# Reading a nanobody interface with a PqqD family protein

The starting design is a 126-residue nanobody modelled against a PqqD family protein from unclassified Acidobacteriota. Nothing here was measured: every structure and outcome comes from prediction.

Target sequence: MNVEFPLFVFEKDDRSMLLIERPDRLLYHLETIDIENDEYLFWDSTGAGVSVSVARDAIDQITRCNQSMSLSDAFKAYVQSLGLGVSVDGPPIEVWRRIQSRIPKRKPLWRRLFGR

Starting nanobody: DVQLVESGGGLVQAGGSLRVSCAASGRTDSIRLMGWFRQAPGKEREFVAAIRWYSGITYYADSVKGRFTISRDSAKNTVYLQMNSLKPEDTAVYYCAARVKYYDYYEGERVAENYWGQGTQVTVSS

Predicted structure:
């Protein structure tokens, strides 16, 4: 079964999420060492769990897997961390867009890279 | 803790080139991203360039694309900014920055923090 982009990514430590449109954007947003340290959970556009592996500081494999947490539960944790009262029902991309519509204007690249 | 020390700043004529360096020391295995910001007199600090420490992917402000190149030497824990085709408006104090991630055993949580150098002056004369 082929993984279907975009991917939804959940950061375990701060319960934040991001969407990654294409495979070549994975390392634009994520560090290889943090992937190796199991700091993220991934799902594809259908809501299926995804495993991402790293070799030689590059993405190795992107495959479907059984995840410990459902995408719906990840969305719930995310909206809760933002203090939002947003329904997480529906197709993953529609839920994502609904959440993003409640978040303030997009931050400059450097704020996303260096936090805040 | 991570300490950052910039070097290589100076005076250069417009159209010239200059290379600044930033050496990191301390818990350097916690570094995820290093970069450069600059601040001209009377202006807000602005982003210049960054490099992801492990993957090597780079980022540039639009004002410097094609003229500046960020690179790293991981063996020396050092990041470089090669500045070509310099303009008077590039005159600023250039600050090195590092984004660090580590586990805080006392708080029982992962922490992400930024560290800054003291800056190095770059002056571009017309």
């Amino acid at each position: 079964m082929n993984v279907e982009f975009p991917l939804f990514v959940f950061e375990k430590d701060d319960r934040s999420m991001l969407l990654i449109e294409r495979p070549d954007r994975l390392l634009y947003h994520l560090e290889t060492i943090d992937i190796e340290n199991d700091e993220y959970l991934f799902w594809d556009s259908t809501g299926a769990g995804v495993s991402v592996s790293v070799a030689r500081d590059a993405i190795d494999q992107i495959t479907r897997c059984n995840q410990s947490m459902s995408l719906s539960d990840a969305f719930k944790a995310y909206v809760q961390s933002l203090g939002l009262g947003v329904s997480v029902d529906g197709p993953p991309i529609e839920v994502w867009r609904r959440i993003q519509s409640r978040i303030p204007k997009r931050k400059p690249l450097w704020r996303r890279l260096f936090g805040r | 803790d991570v300490q950052l020390v910039e070097s290589g700043g100076g005076l250069v004529q417009a159209g010239g080139s200059l290379r600044v360096s930033c050496a990191a020391s301390g818990r350097t295995d916690s570094i995820r991203l290093m970069g450069w910001f600059r601040q001209a007199p009377g202006k807000e600090r602005e982003f210049v360039a960054a490099i992801r420490w492990y993957s090597g992917i780079t980022y540039y402000a639009d004002s410097v694309k094609g003229r500046f190149t960020i690179s790293r030497d991981s063996a020396k824990n050092t990041v470089y900014l090669q500045m070509n085709s310099l303009k008077p408006e590039d005159t600023a104090v250039y600050y090195c920055a590092a984004r660090v991630k580590y586990y805080d055993y006392y708080e029982g949580e992962r922490v992400a923090e930024n560290y800054w150098g003291q800056g190095t002056q770059v002056t571009v004369s017309s």

Residues are numbered sequentially along each chain, without an antibody numbering scheme.

The nanobody meets an acidic patch on the target, with Arg32 and Arg52 pairing with target Asp34 and Glu31, respectively, and Lys101 and Arg110 reaching other carboxylates. Its CDR2 loop lies along target Leu27 to His29. Meanwhile, binder Leu33, Phe37, Phe47 and Tyr59 cover a hydrophobic helix bearing target Leu109, Trp110, Leu113 and Phe114.

Each mutant is compared with the parent sequence, meaning the best design so far. Substitutions are always in the nanobody.

## Arg52 to Asn, Tyr59 to Val, Lys101 to Arg

What happens when two CDR2 side chains shrink and a CDR3 lysine becomes arginine? Predicted binding is much weaker, and the mutant has no reliable placement. In the parent sequence, Arg52 and Tyr59 both hydrogen-bond to the backbone of target Tyr28. Asparagine may be too short for this, and valine has no hydroxyl, but the three effects cannot be separated.

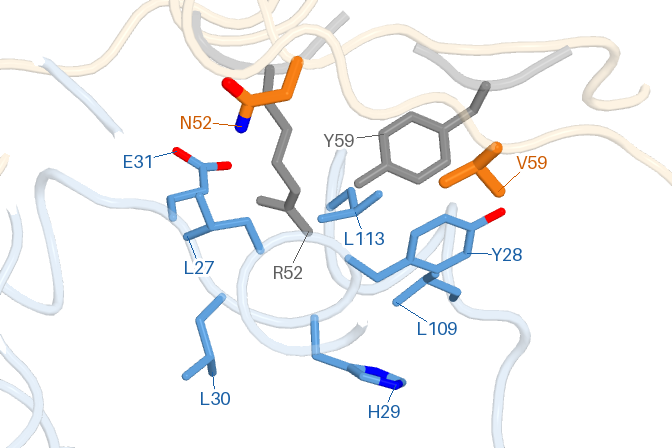
Arg52 to Asn and Tyr59 to Val near target Tyr28, Glu31 and Leu113, with old side chains gray, new ones orange and target residues blue. These views use one predicted model apiece and draw its polar contacts as dashes; the text follows the consensus of the predictions, so the two can differ.

## Arg52 to His, Ser55 to Asn

How do histidine at 52 and asparagine at 55 fare in CDR2? The pair is expected to hurt, and the docking becomes uncertain. Ser55 only grazes target Leu27, whereas Arg52 forms a salt bridge with target Glu31. Histidine, shorter and usually neutral, is therefore the likelier culprit.

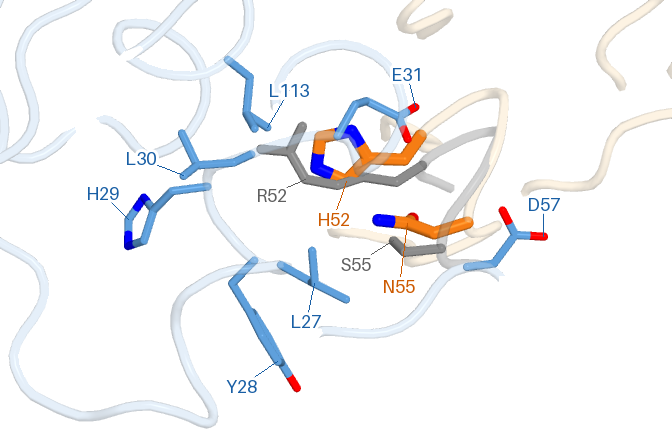
Arg52 to His and Ser55 to Asn beside target Leu27, Glu31 and Asp57.

## Arg110 to Glu

What does reversing the charge at CDR3 position 110 do? It is predicted to destabilize the complex. Arginine forms salt bridges with target Asp13 and Glu39, and glutamate puts a negative charge beside those same carboxylates. Attraction probably gives way to repulsion.

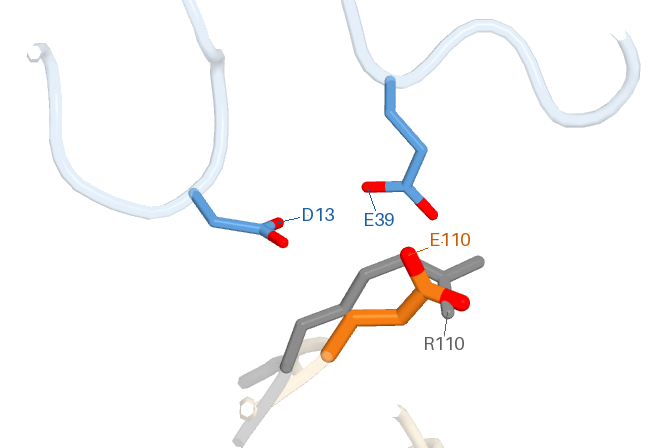
Arg110 to Glu next to target Asp13 and Glu39.

## Ser55 to Leu, Tyr59 to Trp, Asn114 to Phe

How does the interface respond to three larger, more hydrophobic side chains? The substitutions are expected to hurt badly, leaving no dependable arrangement. Tryptophan lacks the hydroxyl of Tyr59 and may crowd its place against target Tyr28, Leu109 and Leu113. Phenylalanine removes the amide of binder Asn114, which hydrogen-bonds to the backbone of target Phe114. Either could matter, as could the leucine.

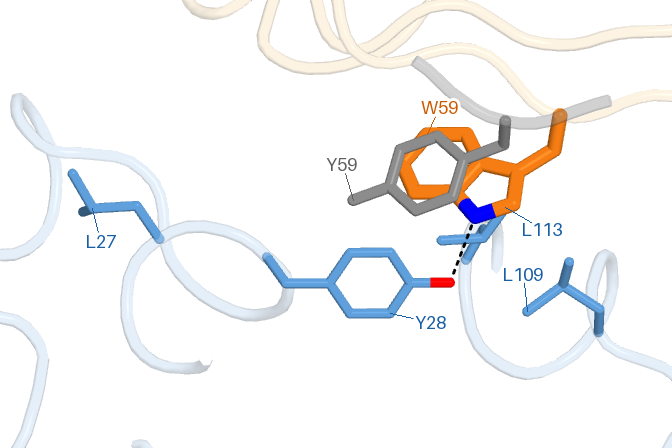
Tyr59 to Trp among target Leu27, Tyr28, Leu109 and Leu113.

## Leu33 to Tyr, Gly35 to Thr

What follows from adding bulk at these two CDR1 positions? Predicted binding is weaker, with the nanobody's position unresolved. Leu33 rests on target Leu113 and Phe114, and Gly35 just brushes the same phenylalanine. There may be too little room for one or both replacements.

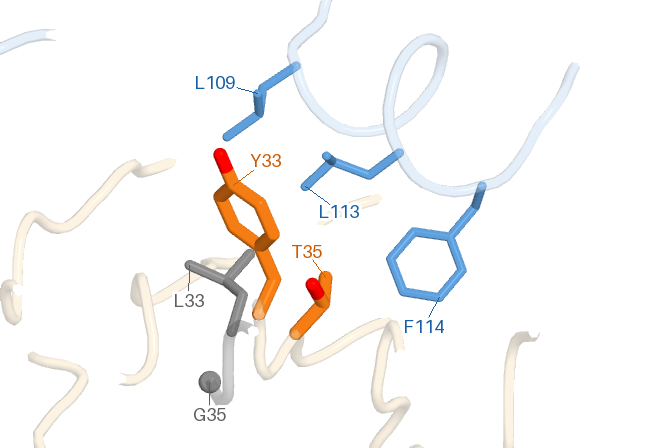
Leu33 to Tyr and Gly35 to Thr facing target Leu109, Leu113 and Phe114.

## Arg52 to Glu, Tyr54 to Ser, Asn114 to Lys

What if CDR2 takes an acid and a serine while CDR3 gains a lysine? The complex is predicted to be strongly destabilized, and no trustworthy geometry emerges. Glutamate at 52 would face target Glu31, while serine removes the ring lying against target Ile33. The lysine's share is unknown.

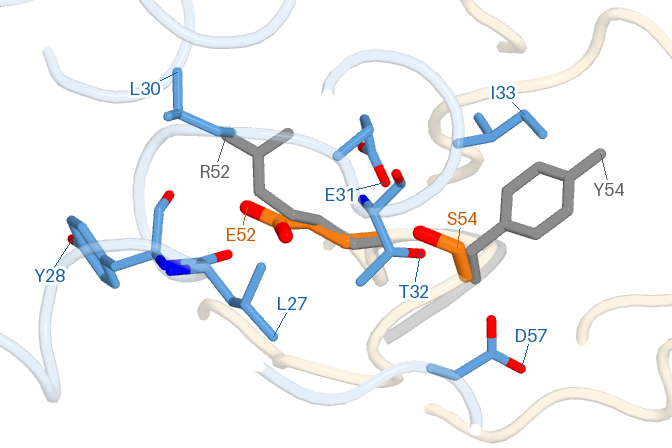
Arg52 to Glu and Tyr54 to Ser, laid onto the earlier design's pose, near target Glu31 and Ile33.

## Leu33 to Pro, Tyr54 to Lys, Asn114 to Asp

Where does one substitution in each CDR lead? Much weaker binding is predicted, without a well-defined complex. All three original residues touch hydrophobic ones on the target: Leu113, Ile33 or Phe114. Proline may distort CDR1, and the new charges may sit poorly against these nonpolar partners.

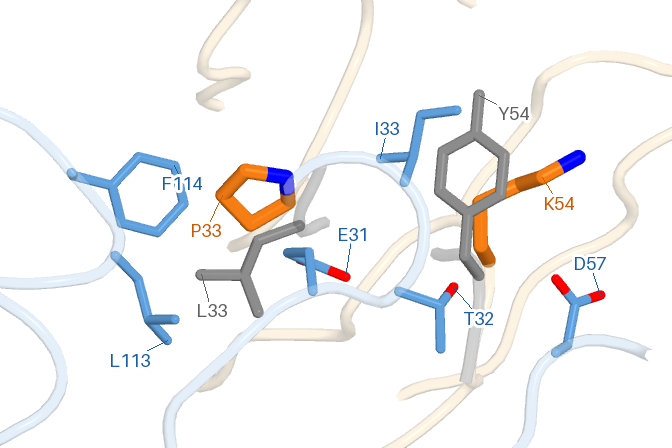
Tyr54 to Lys and Leu33 to Pro near target Ile33, Leu113 and Phe114.

## Ser30 to Tyr, Arg32 to Gln, Arg99 to Lys

What comes of these two CDR1 substitutions alongside a lysine in CDR3? Together they are expected to help, and this mutant becomes the parent sequence.

Arg99 lies against target Phe114 and hydrogen-bonds to its backbone. Lys99 still touches that residue, but bonds to the backbone of target Leu113 and Gly115 and forms a salt bridge with Glu31. Binder Lys101 now reaches target Glu31 too. These gains may outweigh Gln32 giving up the bridge to target Asp34 and Arg52 losing target His29. Tyr30 makes no lasting contact, and no substitution can be credited alone.

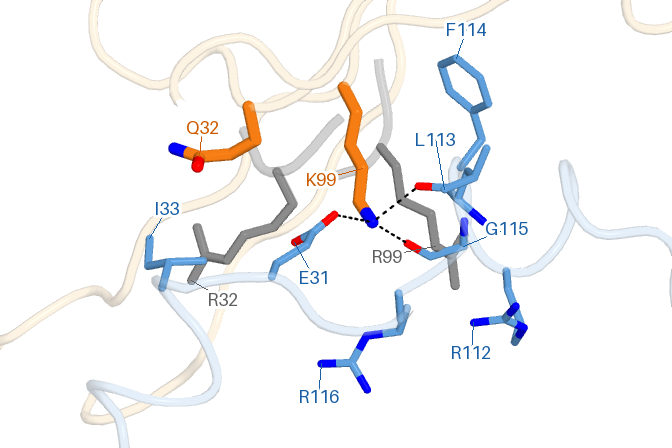
Arg99 to Lys and Arg32 to Gln around target Glu31, Ile33, Leu113 and Phe114.

## Gly35 to Ser, Arg52 to Lys

How do a small addition in CDR1 and a charge-preserving swap in CDR2 play out? They are expected to hurt greatly, and the model cannot place the nanobody with confidence. Lysine may fail to reproduce arginine's simultaneous hold on target Glu31 and the Leu27 and Tyr28 backbone. Serine could also crowd target Phe114.

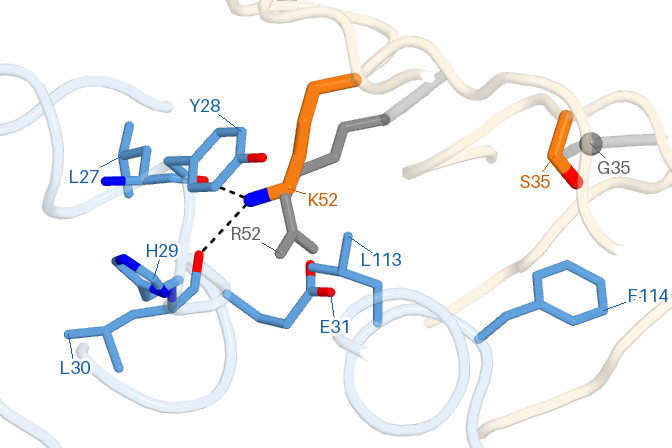
Arg52 to Lys and Gly35 to Ser near target Leu27, Tyr28, Glu31 and Phe114.

## Thr58 to Ser, Tyr59 to Ile, Arg110 to Tyr

What happens when two CDR2 neighbours shrink and position 110 turns aromatic? Predicted binding drops sharply. Ile59 touches the same target residues as tyrosine but loses the hydrogen bond to the Tyr28 backbone. Tyr110 trades arginine's salt bridges, now with target Glu11 and Asp13, for a hydrogen bond to Asn37. Position 58 stays marginal, so the lost polar contacts are the likelier explanation.

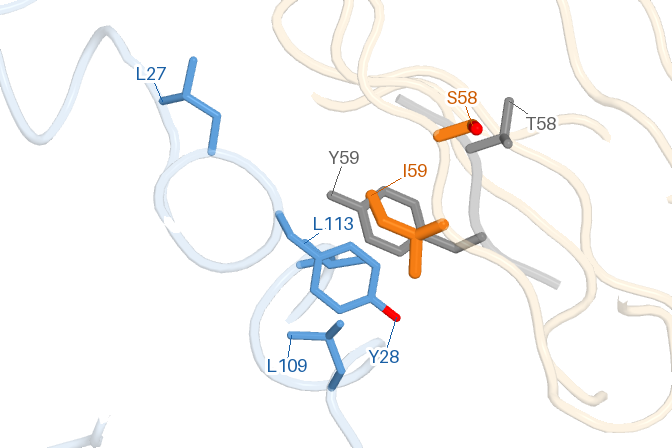
Tyr59 to Ile and Thr58 to Ser beside target Tyr28, Leu109 and Leu113.

## Tyr103 to Val, Arg110 to Phe

What is the effect of two nonpolar replacements in CDR3? A large destabilization is predicted, and the binding mode is unclear. Tyr103 lies across target Ile33, Asn37 and Glu39 and hydrogen-bonds to Asp34, while Arg110 pairs with nearby acids. Neither new side chain can offer a hydrogen bond or charge, which probably suits this patch poorly.

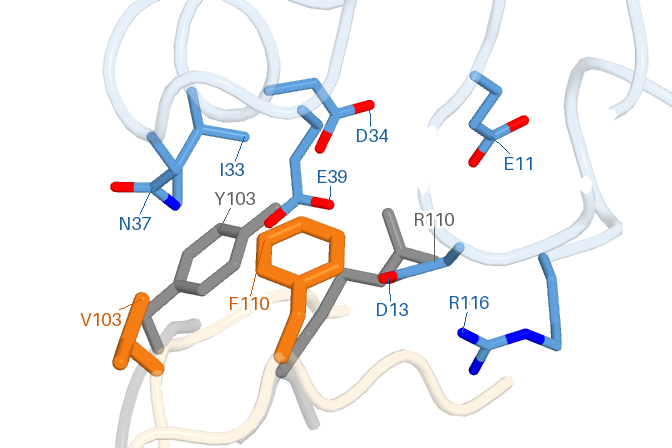
Arg110 to Phe and Tyr103 to Val near target Glu11, Asp13, Asp34 and Glu39.

## Leu33 to Gln, Arg110 to Pro, Ala112 to Val

How does an amide in CDR1 combine with proline and valine in CDR3? The combination is expected to hurt. Gln33 keeps leucine's packing and adds hydrogen bonds to target Glu31 and the Leu113 backbone, although binder Lys99 loses its own bond to that backbone. Pro110 forms no salt bridges, and Val112 only skims the target's tail. The missing charge plausibly outweighs any gain.

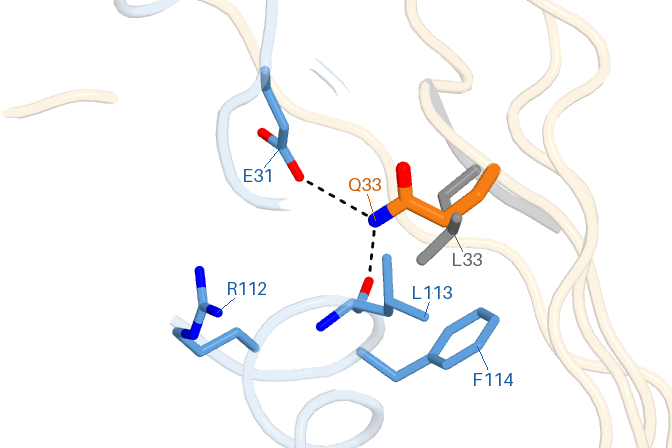
Leu33 to Gln beside target Glu31, Leu113 and Phe114.

## Lys101 to Arg

What does arginine at CDR3 position 101 do on its own? Predicted binding is weaker. It keeps the bridge to target Asp34 and adds others to Glu11, Asp13 and Glu39, but leaves Glu31, Ile33 and the Arg116 backbone. Binder Lys99 also loses target Glu31. Despite some new contacts elsewhere, this suggests that where a charge sits matters more than how many acids it reaches.

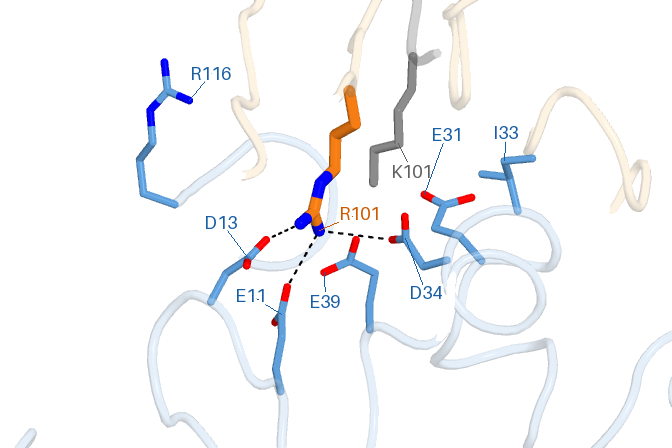
Lys101 to Arg among target Glu11, Asp13, Glu31, Asp34 and Glu39.

## Arg110 to Lys

And what does lysine do at position 110? It is predicted to stabilize the complex, and it joins the parent sequence. Lysine keeps the bridge to target Asp13, exchanges Glu11 for Glu39, and gains hydrogen bonds with Arg116. Binder Ala112 also settles against target Arg116. The slimmer tip may keep the useful charge while letting the target's tail lie closer.

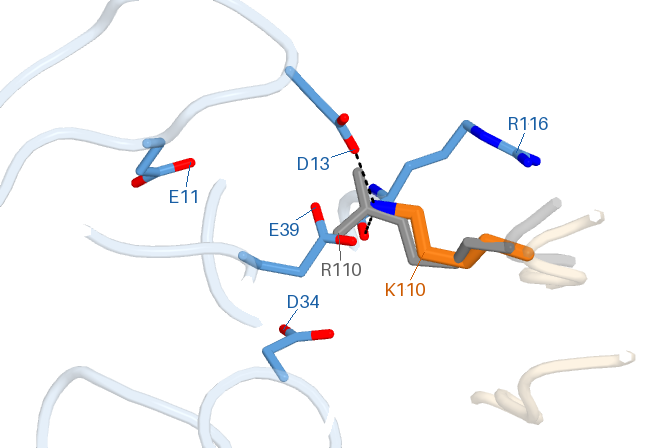
Arg110 to Lys near target Asp13, Glu39 and Arg116.

## Ser55 to Asn, Ala97 to Ser

What results from asparagine in CDR2 and serine at the base of CDR3? Stronger binding is predicted, and both substitutions are kept. Their own contacts do not explain it: Asn55 only brushes target Leu27 and Asp57, and Ser97 touches target Phe114 less than alanine does.

The benefit may be indirect, since binder Phe47 now meets target Phe114 and binder Tyr54 hydrogen-bonds to the target Thr32 backbone, although Lys110 loses target Glu39. Asn55 being tolerated here also points to His52 as the problem in their earlier pairing.

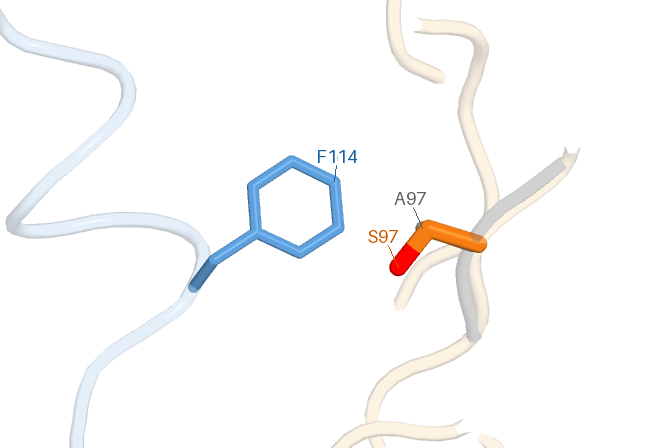
Ala97 to Ser beside target Phe114.

## The resulting design

The best design carries Tyr30, Gln32, Asn55, Ser97, Lys99 and Lys110. Its predicted binding is much stronger than that of the starting nanobody, and its interface is modelled with confidence.

Final nanobody: DVQLVESGGGLVQAGGSLRVSCAASGRTDYIQLMGWFRQAPGKEREFVAAIRWYNGITYYADSVKGRFTISRDSAKNTVYLQMNSLKPEDTAVYYCSAKVKYYDYYEGEKVAENYWGQGTQVTVSS

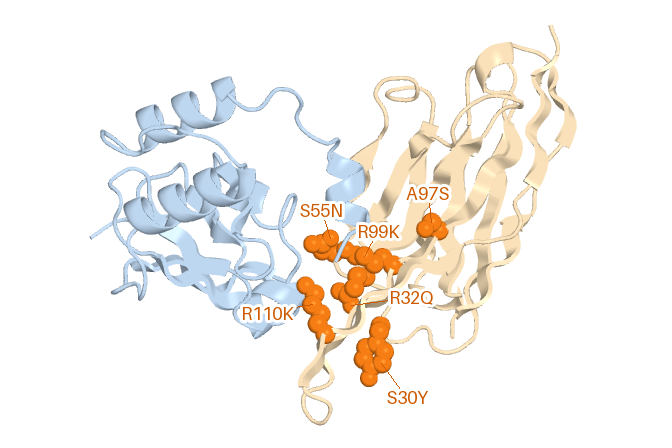
The whole final complex, with the target pale blue, the binder pale orange and side chains that differ from the start as orange spheres.

## What this target wants

The predictions favor well-placed positive charges against the acidic patch: binder Lys99 at target Glu31, Lys101 at Glu31 and Asp34, and Lys110 at Asp13. Single substitutions support lysine over arginine at both 101 and 110. Binder Tyr103 adds packing and hydrogen bonds to target Asp34 and Glu39.

In CDR2, they favor Arg52 and Tyr59, which hydrogen-bond to the target Tyr28 backbone, and Tyr54 against target Thr32. Every mutant replacing one of these has weaker predicted binding, though always with other substitutions present. The target's hydrophobic helix appears to suit binder Leu33, Phe37 and Phe47, with Gly35 leaving room and Asn114 bonding to the target Phe114 backbone.

The predictions argue against an acidic or neutral residue at binder position 110 and, less directly, against added bulk at 33 and 35 or the loss of hydrogen bonds to the target's backbone. Arginine and lysine do not behave as equivalents here, so each position needs its own choice.